Side-Chain Changes in a Nanobody Against MraZ

Our target is the transcriptional regulator MraZ from a Rhodospirillaceae bacterium.

Target sequence: MPVFVGTHINKIDRKGRVSVPALFRASFGEAVTAGAYAMRSISGVKALDVFTPDAFARLAESIENPFAEEHDDVTNAIFGASQHIGIDGEGRVMLPDMFRAYAGITDQVCFIGRGNYFQMWNPEDGVAQQEEAFQRAVANRANIRLSLSGRGEGL

Starting nanobody, numbered sequentially along the chain: QVKLEESGGGSVQAGGSLRLSCAASGHTDGLKIYGWFRQVPGKEREGVARISTAYDVTWYADSVRDRFTISQDNAKNTVYLQMNSLKLEDTAIYYCTLLLVYLGEPFERYRVWGQGTQVTVSS

Folding the sequences together gives this model.
């Protein structure tokens, strides 16, 4: 299972080419040649979620509608809004215009590791989000194990 | 702990309308897919409608398509089911449900259920 950690900022050119951080490419392992799947963040923040093929498949299974035979417009729209993005021999990806517009990305991309996937943010929002996350972790240190993202609402 | 609170059920004559509400409380992160399903006592559950709040995309069962509309108010963490042109066969207990998917470590999937609200359609 790949593990994406850390925060990295790289320049993106006017055509939408940006280098994926070397550590993130390393975390893909052999999956790097298969490329990645990118989409508007599934949490609804103004960022892009980027998955390995295996992580993308797990997401698909998780949102399946047990009450629909073949047509679930919700599931289809979530995955229809995703795009396969290849990682070239130089370690770069091409971000489509619509993804850059959604995330407010102009000349730099902030890459944020999220464990088994990563996100792409504009730098201002990405830095602010990480600062806020650190402040929450510090505030909760005495009461909650520091570990799992998104665990606060379940059993 | 996420909780769902349904409201808006009741009795109505055939051809009438009702609007169900489902308000979520508790902090949620990740992908959220709300849905409604219904159950007539003695019969199997039936999915009615789903919505992805992040993508604002909907699904409807064939039996309710074009009569029911699911919608959302993200500021209130609330989804609605507008039920128009109600038929006797729409009589059921309606349940709100929320599917939460976290892609962090660990990858986790939770489904939360409401208590249900009765909808009764009479002739």
């Amino acid at each position: 299972m790949p593990v994406f950690v850390g925060t990295h900022i790289n320049k993106i050119d006017r055509k939408g080419r940006v280098s994926v951080p070397a550590l993130f490419r390393a975390s893909f392992g052999e999956a790097v040649t298969a490329g990645a799947y990118a989409m508007r963040s599934i949490s609804g923040v103004k960022a892009l979620d980027v998955f390995t093929p295996d992580a993308f498949a797990r997401l698909a299974e998780s949102i399946e509608n047990p009450f629909a035979e073949e047509h679930d417009d919700v599931t289809n729209a979530i995955f229809g809004a995703s795009q396969h993005i290849g990682i070239d021999g130089e370690g770069r990806v091409m971000l489509p215009d619509m993804f850059r517009a959604y995330a407010g990305i102009t000349d730099q991309v902030c890459f944020i590791g999220r464990g088994n996937y990563f996100q792409m943010w504009n730098p201002e929002d990405g830095v602010a989000q990480q600062e806020e996350a650190f402040q929450r972790a510090v505030a909760n240190r005495a009461n909650i194990r520091l570990s799992l993202s998104g665990r606060g609402e379940g059993l | 702990q996420v909780k769902l609170e349904e409201s808006g059920g009741g009795s109505v004559q055939a051809g009438g309308s009702l609007r169900l509400s489902c308000a979520a409380s508790g902090h949620t992160d990740g992908l959220k897919i709300y849905g409604w399903f219904r159950q007539v006592p003695g019969k199997e559950r039936e999915g009615v409608a789903r919505i992805s709040t992040a993508y604002d995309v909907t699904w409807y069962a064939d039996s309710v398509r074009d009569r029911f509309t699911i919608s959302q108010d993200n500021a209130k963490n609330t989804v609605y089911l507008q039920m128009n042109s109600l038929k006797l066969e729409d009589t059921a207990i309606y349940y709100c449900t929320l599917l939460l998917v976290y892609l962090g470590e660990p990858f986790e999937r939770y489904r939360v259920w409401g208590q249900g609200t009765q909808v009764t359609v009479s002739s």

Every structure and binding outcome we discuss is a computed prediction, and none has been measured.

Round 1. The complex between the target and the R109K variant is predicted to hold about as tightly as the parent, our starting design. In the binder's CDR3, Arg109 rests against target Ser62 and hydrogen-bonds to its backbone. Lysine keeps the packing but loses the bond. Binder Leu99 meanwhile reaches target Ile63 and Glu64, which may compensate. We stay with arginine.

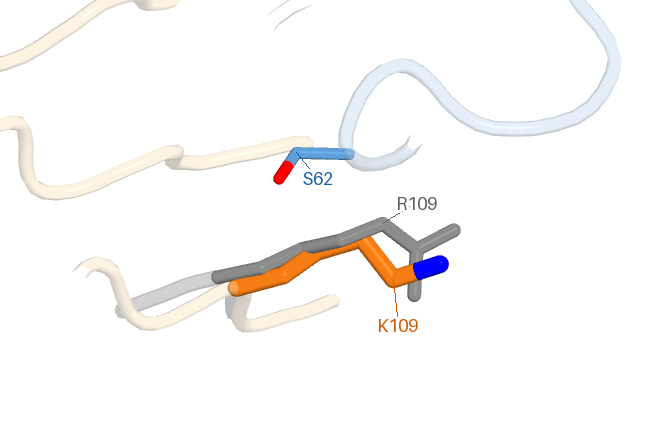
R109K beside target Ser62, with the old side chain gray, the new one orange and target residues blue. The close-ups each come from a single predicted structure, whose polar contacts are dashed; the description keeps to bonds found in a majority of the models.

Round 2. For G104Y, the predicted effect on binding is unfavorable. Gly104 in CDR3 hydrogen-bonds through its backbone to target Asn116. With tyrosine there, no reliable pose emerges, so we can only guess that the loop needs glycine's flexibility or small size. Glycine stays.

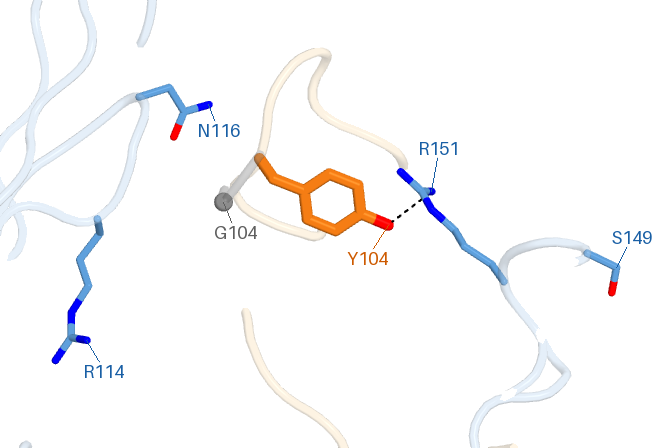
G104Y with target Arg114, Asn116, Ser149 and Arg151.

Round 3. The S52L variant is predicted to bind the target far better. Ser52 in CDR2 only grazes target Val74, whereas leucine packs against it, plausibly filling a gap over a hydrophobic stretch of helix. The binder also shifts, so that its Arg50 meets Val74, its Asp29 forms a salt bridge with target Arg136, and its Glu105 hydrogen-bonds to target Asn116. This becomes the parent.

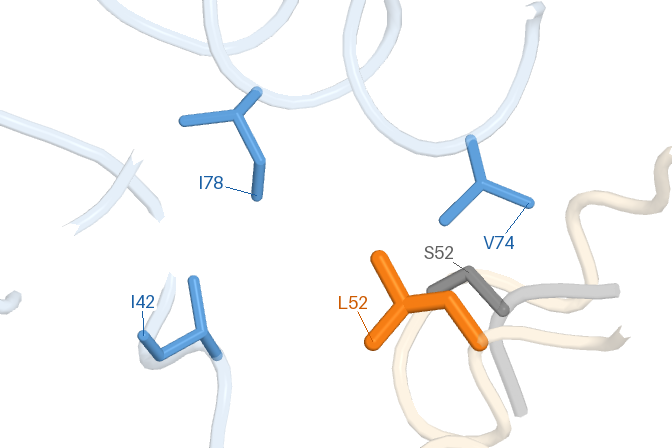
S52L with target Ile42, Val74 and Ile78.

Round 4. Bearing Y55H+L103I, the binder is expected to bind much less strongly. In the parent, Tyr55 of CDR2 hydrogen-bonds to the backbone of target Arg40 and lies against Arg40, Ala77 and Ala81. Leu103 of CDR3 nestles among target Ile42, Phe51, Leu59 and Tyr117. The variant has no dependable pose, and this round cannot tell us which change is responsible. We keep neither.

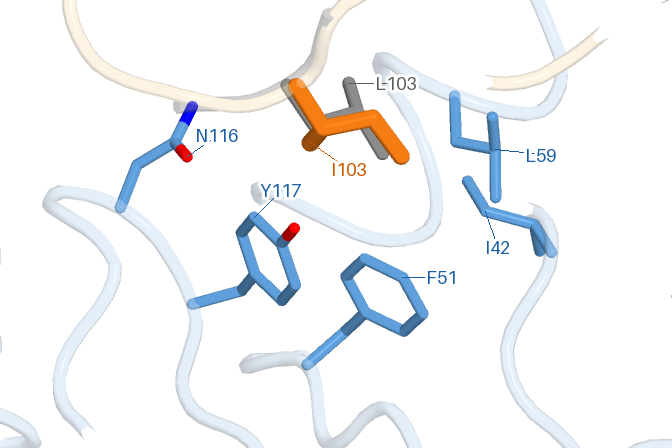
L103I with target Ile42, Phe51, Leu59, Asn116 and Tyr117.

Round 5. The V101L complex is modelled as less tight than the parent. At this CDR3 position, valine and leucine both touch target Ser62, and elsewhere binder Trp59 gains a contact with target Phe67. The contacts don't explain the decline. Valine stays.

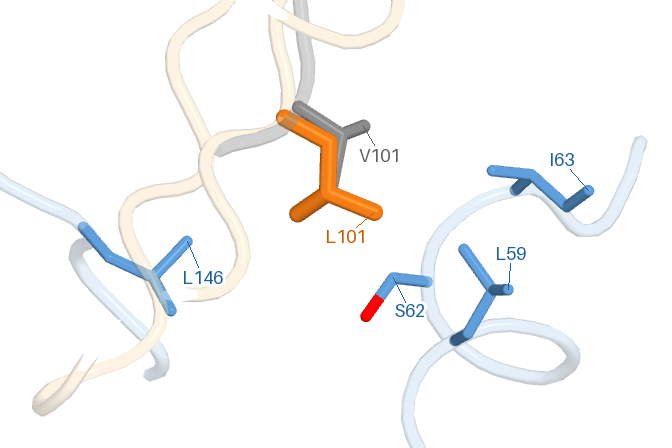
V101L with target Leu59, Ser62, Ile63 and Leu146.

Round 6. Looking at L52I+E105F, the predicted verdict is strongly unfavorable. Isoleucine, which branches closer to the backbone, only brushes the target Val74 that Leu52 packed against. In CDR3, Phe105 touches target Met1, Val3 and Asn116 but gives up glutamate's hydrogen bond to Asn116. The pose moves, and the salt bridge from binder Asp29 to target Arg136 breaks. Either change could be at fault, and both are dropped.

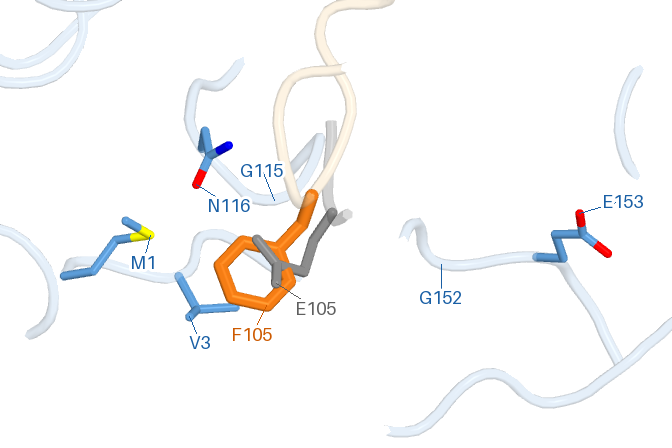
E105F with target Met1, Val3, Gly115 and Asn116.

Round 7. The L103D variant is predicted to bind far worse. Aspartate still hydrogen-bonds to target Asn116 and touches Tyr117, but leucine's contacts with target Ile42, Phe51 and Leu59 disappear as the binder shifts. A short, charged side chain is probably a poor match for this oily patch, since a carboxylate is costly to take out of water. We keep leucine.

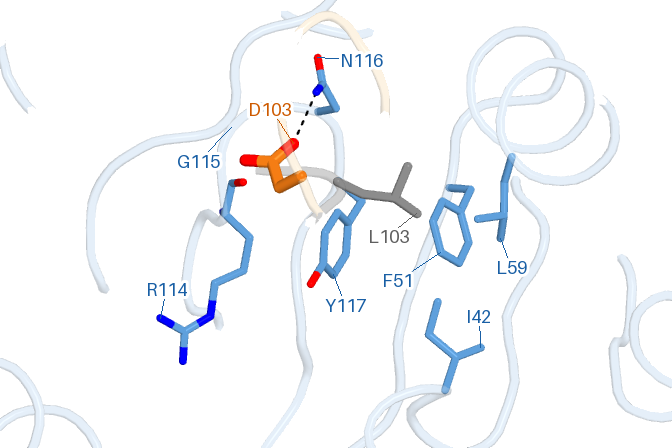
L103D with target Ile42, Phe51, Leu59, Asn116 and Tyr117.

Round 8. With L31M, the binder's predicted strength is about unchanged. In CDR1, methionine covers target Ile42 and Ile63 just as leucine does, as we might expect from a hydrophobic side chain of similar size. Binder Arg50 trades hydrogen bonds, letting go of target Ile63 and Thr75 and taking up Asn65. With no clear gain, the parent stands.

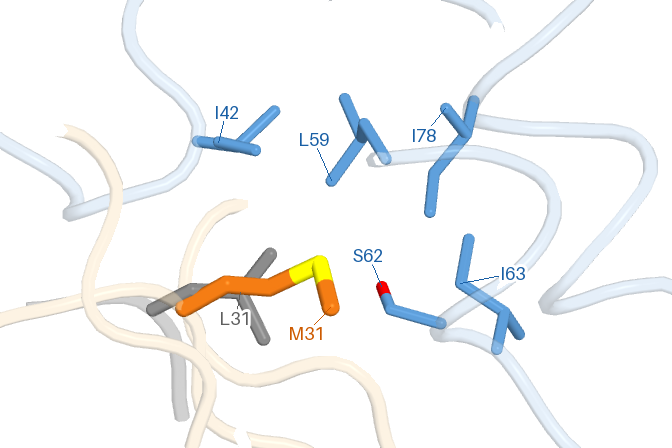
L31M with target Ile42, Leu59, Ser62, Ile63 and Ile78.

Round 9. The complex with the Y55H variant is predicted to be far weaker than the parent. Again no trustworthy pose appears, so this change is damaging even without L103I. Histidine is shorter and more polar than tyrosine, and may be unable to cover target Ala77 and Ala81 while reaching the Arg40 backbone. Tyrosine stays.

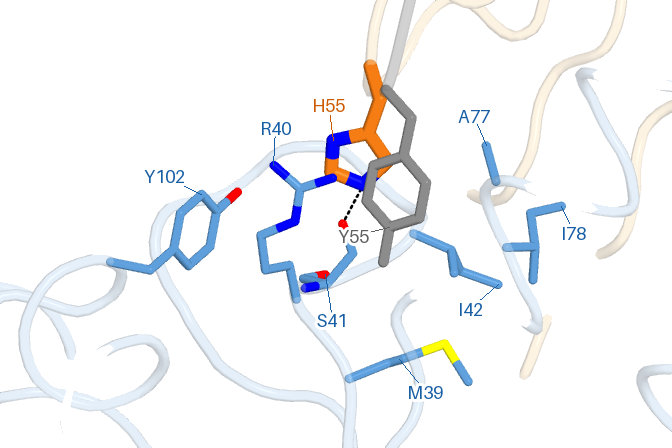
Y55H with target Arg40, Ile42, Ala77 and Ile78.

Round 10. For L99F+P106D, the computed binding verdict is favorable. Both positions are in CDR3. Leu99 only skims the target, while the larger phenylalanine packs against target Ile63 and Glu64. Pro106 has no consistent partner, while aspartate forms a salt bridge with target Arg58. The pose shifts too, bringing binder Phe37 onto target Pro66 and binder Arg50 onto target Phe67. We cannot divide the credit, and the pair goes into the new parent.

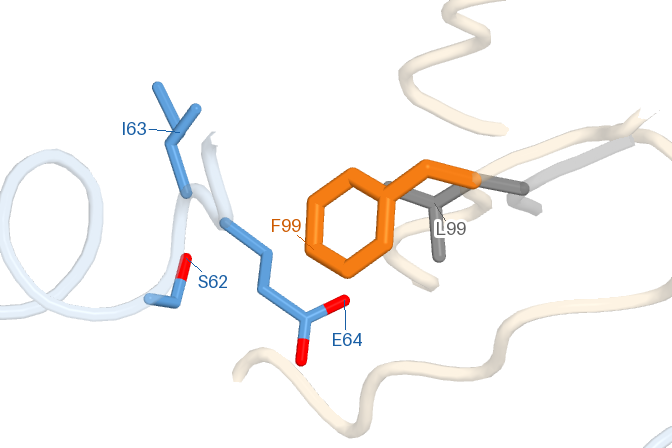
L99F with target Ser62, Ile63 and Glu64.

Round 11. The Y55F variant is expected to bind the target far worse. Here we remove only a hydroxyl. The ring still lies against target Arg40, Ile42, Ala77, Ile78 and Ala81, but the hydrogen bond to the Arg40 backbone is gone. Some contacts elsewhere lapse too, including binder Arg50 with target Phe67. We infer that the hydroxyl helps anchor the binder, and we keep it.

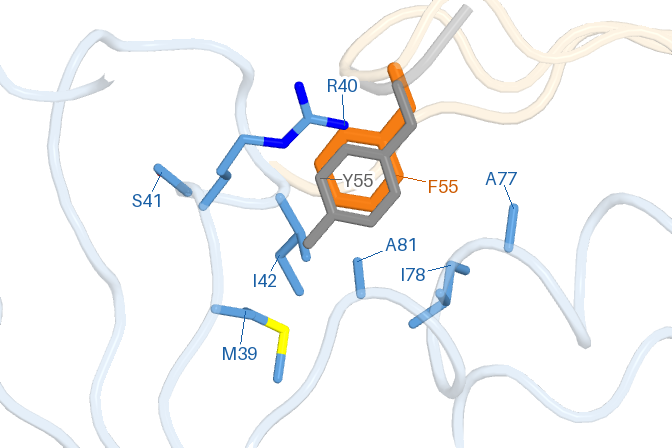
Y55F with target Arg40, Ile42, Ala77, Ile78 and Ala81.

Round 12. Bearing R111L, the binder is predicted to bind more strongly. Arg111 in CDR3 forms a salt bridge with target Glu64 and touches Pro66. Leucine gives up both and settles against target Phe67. Binder Ile33 joins it there, and binder Phe99 reaches Pro66. Enclosing that aromatic ring seems to be worth more than the charge pair, perhaps because water competes for charged groups. This is our new parent.

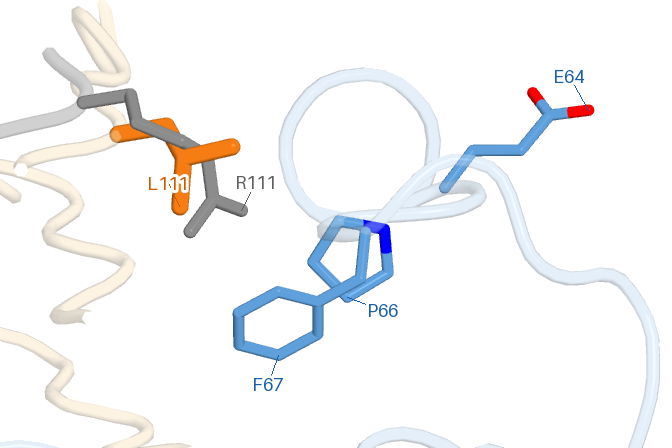
R111L with target Glu64, Pro66 and Phe67.

Round 13. The I33S complex is modelled as much weaker than the parent. Ile33 in CDR1 bridges target Phe67, Val74 and Thr75, while serine scarcely reaches Val74. Binder Leu52 also loses target Ile78, and binder Val57 loses Val74. The small polar side chain probably leaves a hollow in the hydrophobic cluster, which new polar contacts elsewhere do not offset. Isoleucine stays.

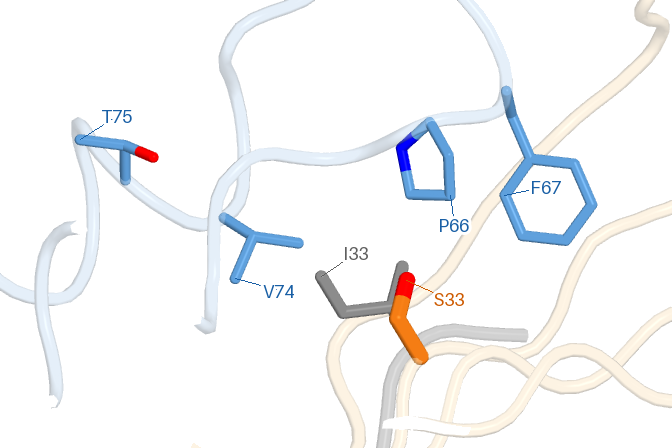
I33S with target Pro66, Phe67, Val74 and Thr75.

Round 14. Turning to L31M+Y55L, the predicted effect is strongly unfavorable. Met31 keeps target Ile42 and exchanges Ile78 for Ile63. Leu55 retains only its packing on target Arg40, losing the hydrogen bond and the rest of tyrosine's footprint, and the pose moves. Since L31M was neutral in an earlier parent, Y55L is the likelier cause. Neither goes forward.

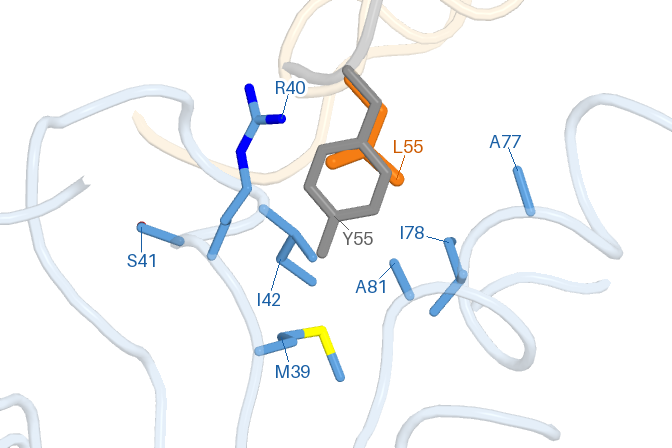
Y55L with target Arg40, Ile42, Ala77, Ile78 and Ala81.

Round 15. The Y55W+T58S variant is predicted to bind far worse. Tryptophan covers the same target residues as tyrosine, but hydrogen-bonds to the backbone of Ser41 instead of Arg40. Also in CDR2, Ser58 loses threonine's faint contact with target Val74. Binder Ile33, Leu52 and Val57 each lose a hydrophobic partner. The bulkier ring may disturb the fit, although we cannot exclude T58S. The parent stands.

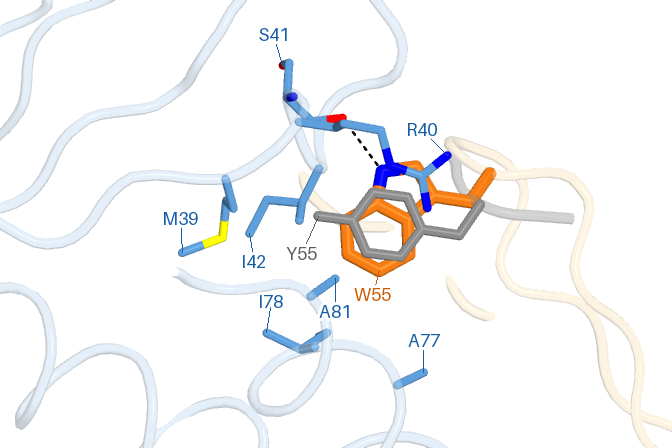
Y55W with target Arg40, Ser41, Ile42, Ala77, Ile78 and Ala81.

Round 16. Carrying A54N+L103Y, the binder is expected to bind much less strongly. In the parent, Ala54 of CDR2 and Leu103 both touch target Ile42, and Leu103 also meets target Tyr117. Both replacements are larger and more polar, so they may crowd this surface. With no reliable pose, that remains a guess. We keep neither.

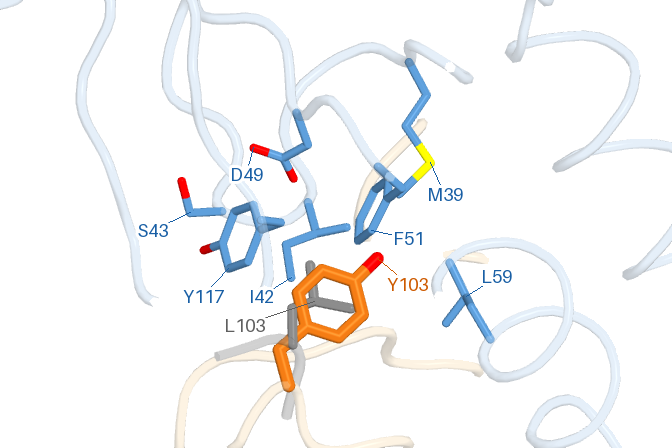
L103Y with target Ile42, Phe51, Leu59 and Tyr117.

Round 17. The L52I+E105F complex, now built on the current parent, is again predicted to be far weaker. Ile52 holds target Val74 but loses Ile78. Phe105 keeps a backbone hydrogen bond to target Asn116 and adds packing on Val3, Val5 and Gly115. Meanwhile binder Leu31, Tyr55 and Val57 each lose a contact along the target's Val74 to Ile78 helix. Loosening there may outweigh the additions, but the two changes remain unseparated, and both are dropped.

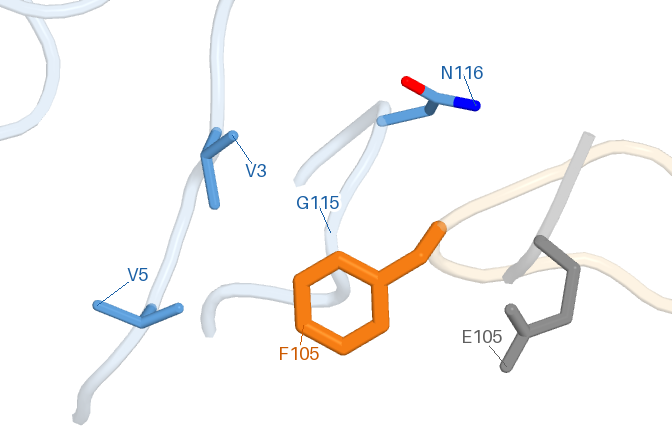
E105F with target Val3, Val5, Gly115 and Asn116.

Our best design is therefore the one from round 12, carrying S52L+L99F+P106D+R111L. It has a confidently modelled interface and is predicted to bind far better than the starting nanobody.

Final sequence: QVKLEESGGGSVQAGGSLRLSCAASGHTDGLKIYGWFRQVPGKEREGVARILTAYDVTWYADSVRDRFTISQDNAKNTVYLQMNSLKLEDTAIYYCTLFLVYLGEDFERYLVWGQGTQVTVSS

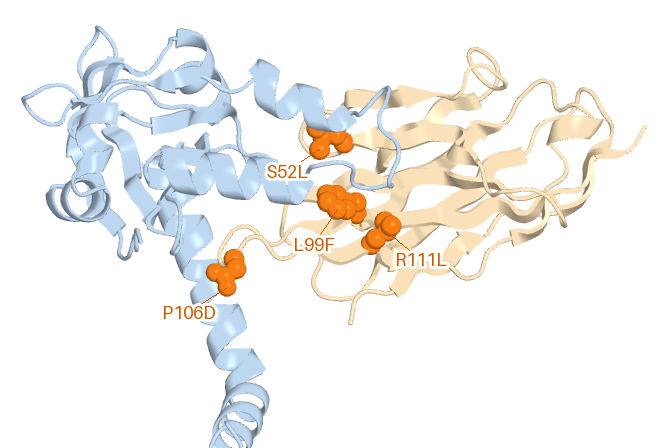
The final complex, with the target pale blue, the binder pale orange and side chains that differ from the start as orange spheres.

So what does MraZ want from a binder? The predictions favor close hydrophobic packing, held in place by hydrogen bonds to the target's backbone. On the binder, they favor leucine at 52 against target Val74 and Ile78, with isoleucine at 33 linking that helix to target Phe67. Binder Phe99 and Leu111 help enclose Phe67, and Leu103 covers target Ile42 and Tyr117. At binder position 55 they favor tyrosine, whose ring packs while its hydroxyl apparently holds the Arg40 backbone. Every variant that replaces it is predicted to bind far worse.

Binder Phe107 lies against target Phe51, Arg58 and Leu59, but we never vary it. Asp106 arrives only alongside Phe99, and its salt bridge is not among the final contacts, so its own value is uncertain. In the parents where we test them, methionine at 31 and lysine at 109 are tolerated.

The predictions argue against serine at 33, aspartate at 103, leucine at 101, tyrosine in place of Gly104, and the L52I+E105F pair. Added bulk is favored where it appears to fill a gap, and even a salt bridge can be worth trading for a closer hydrophobic fit.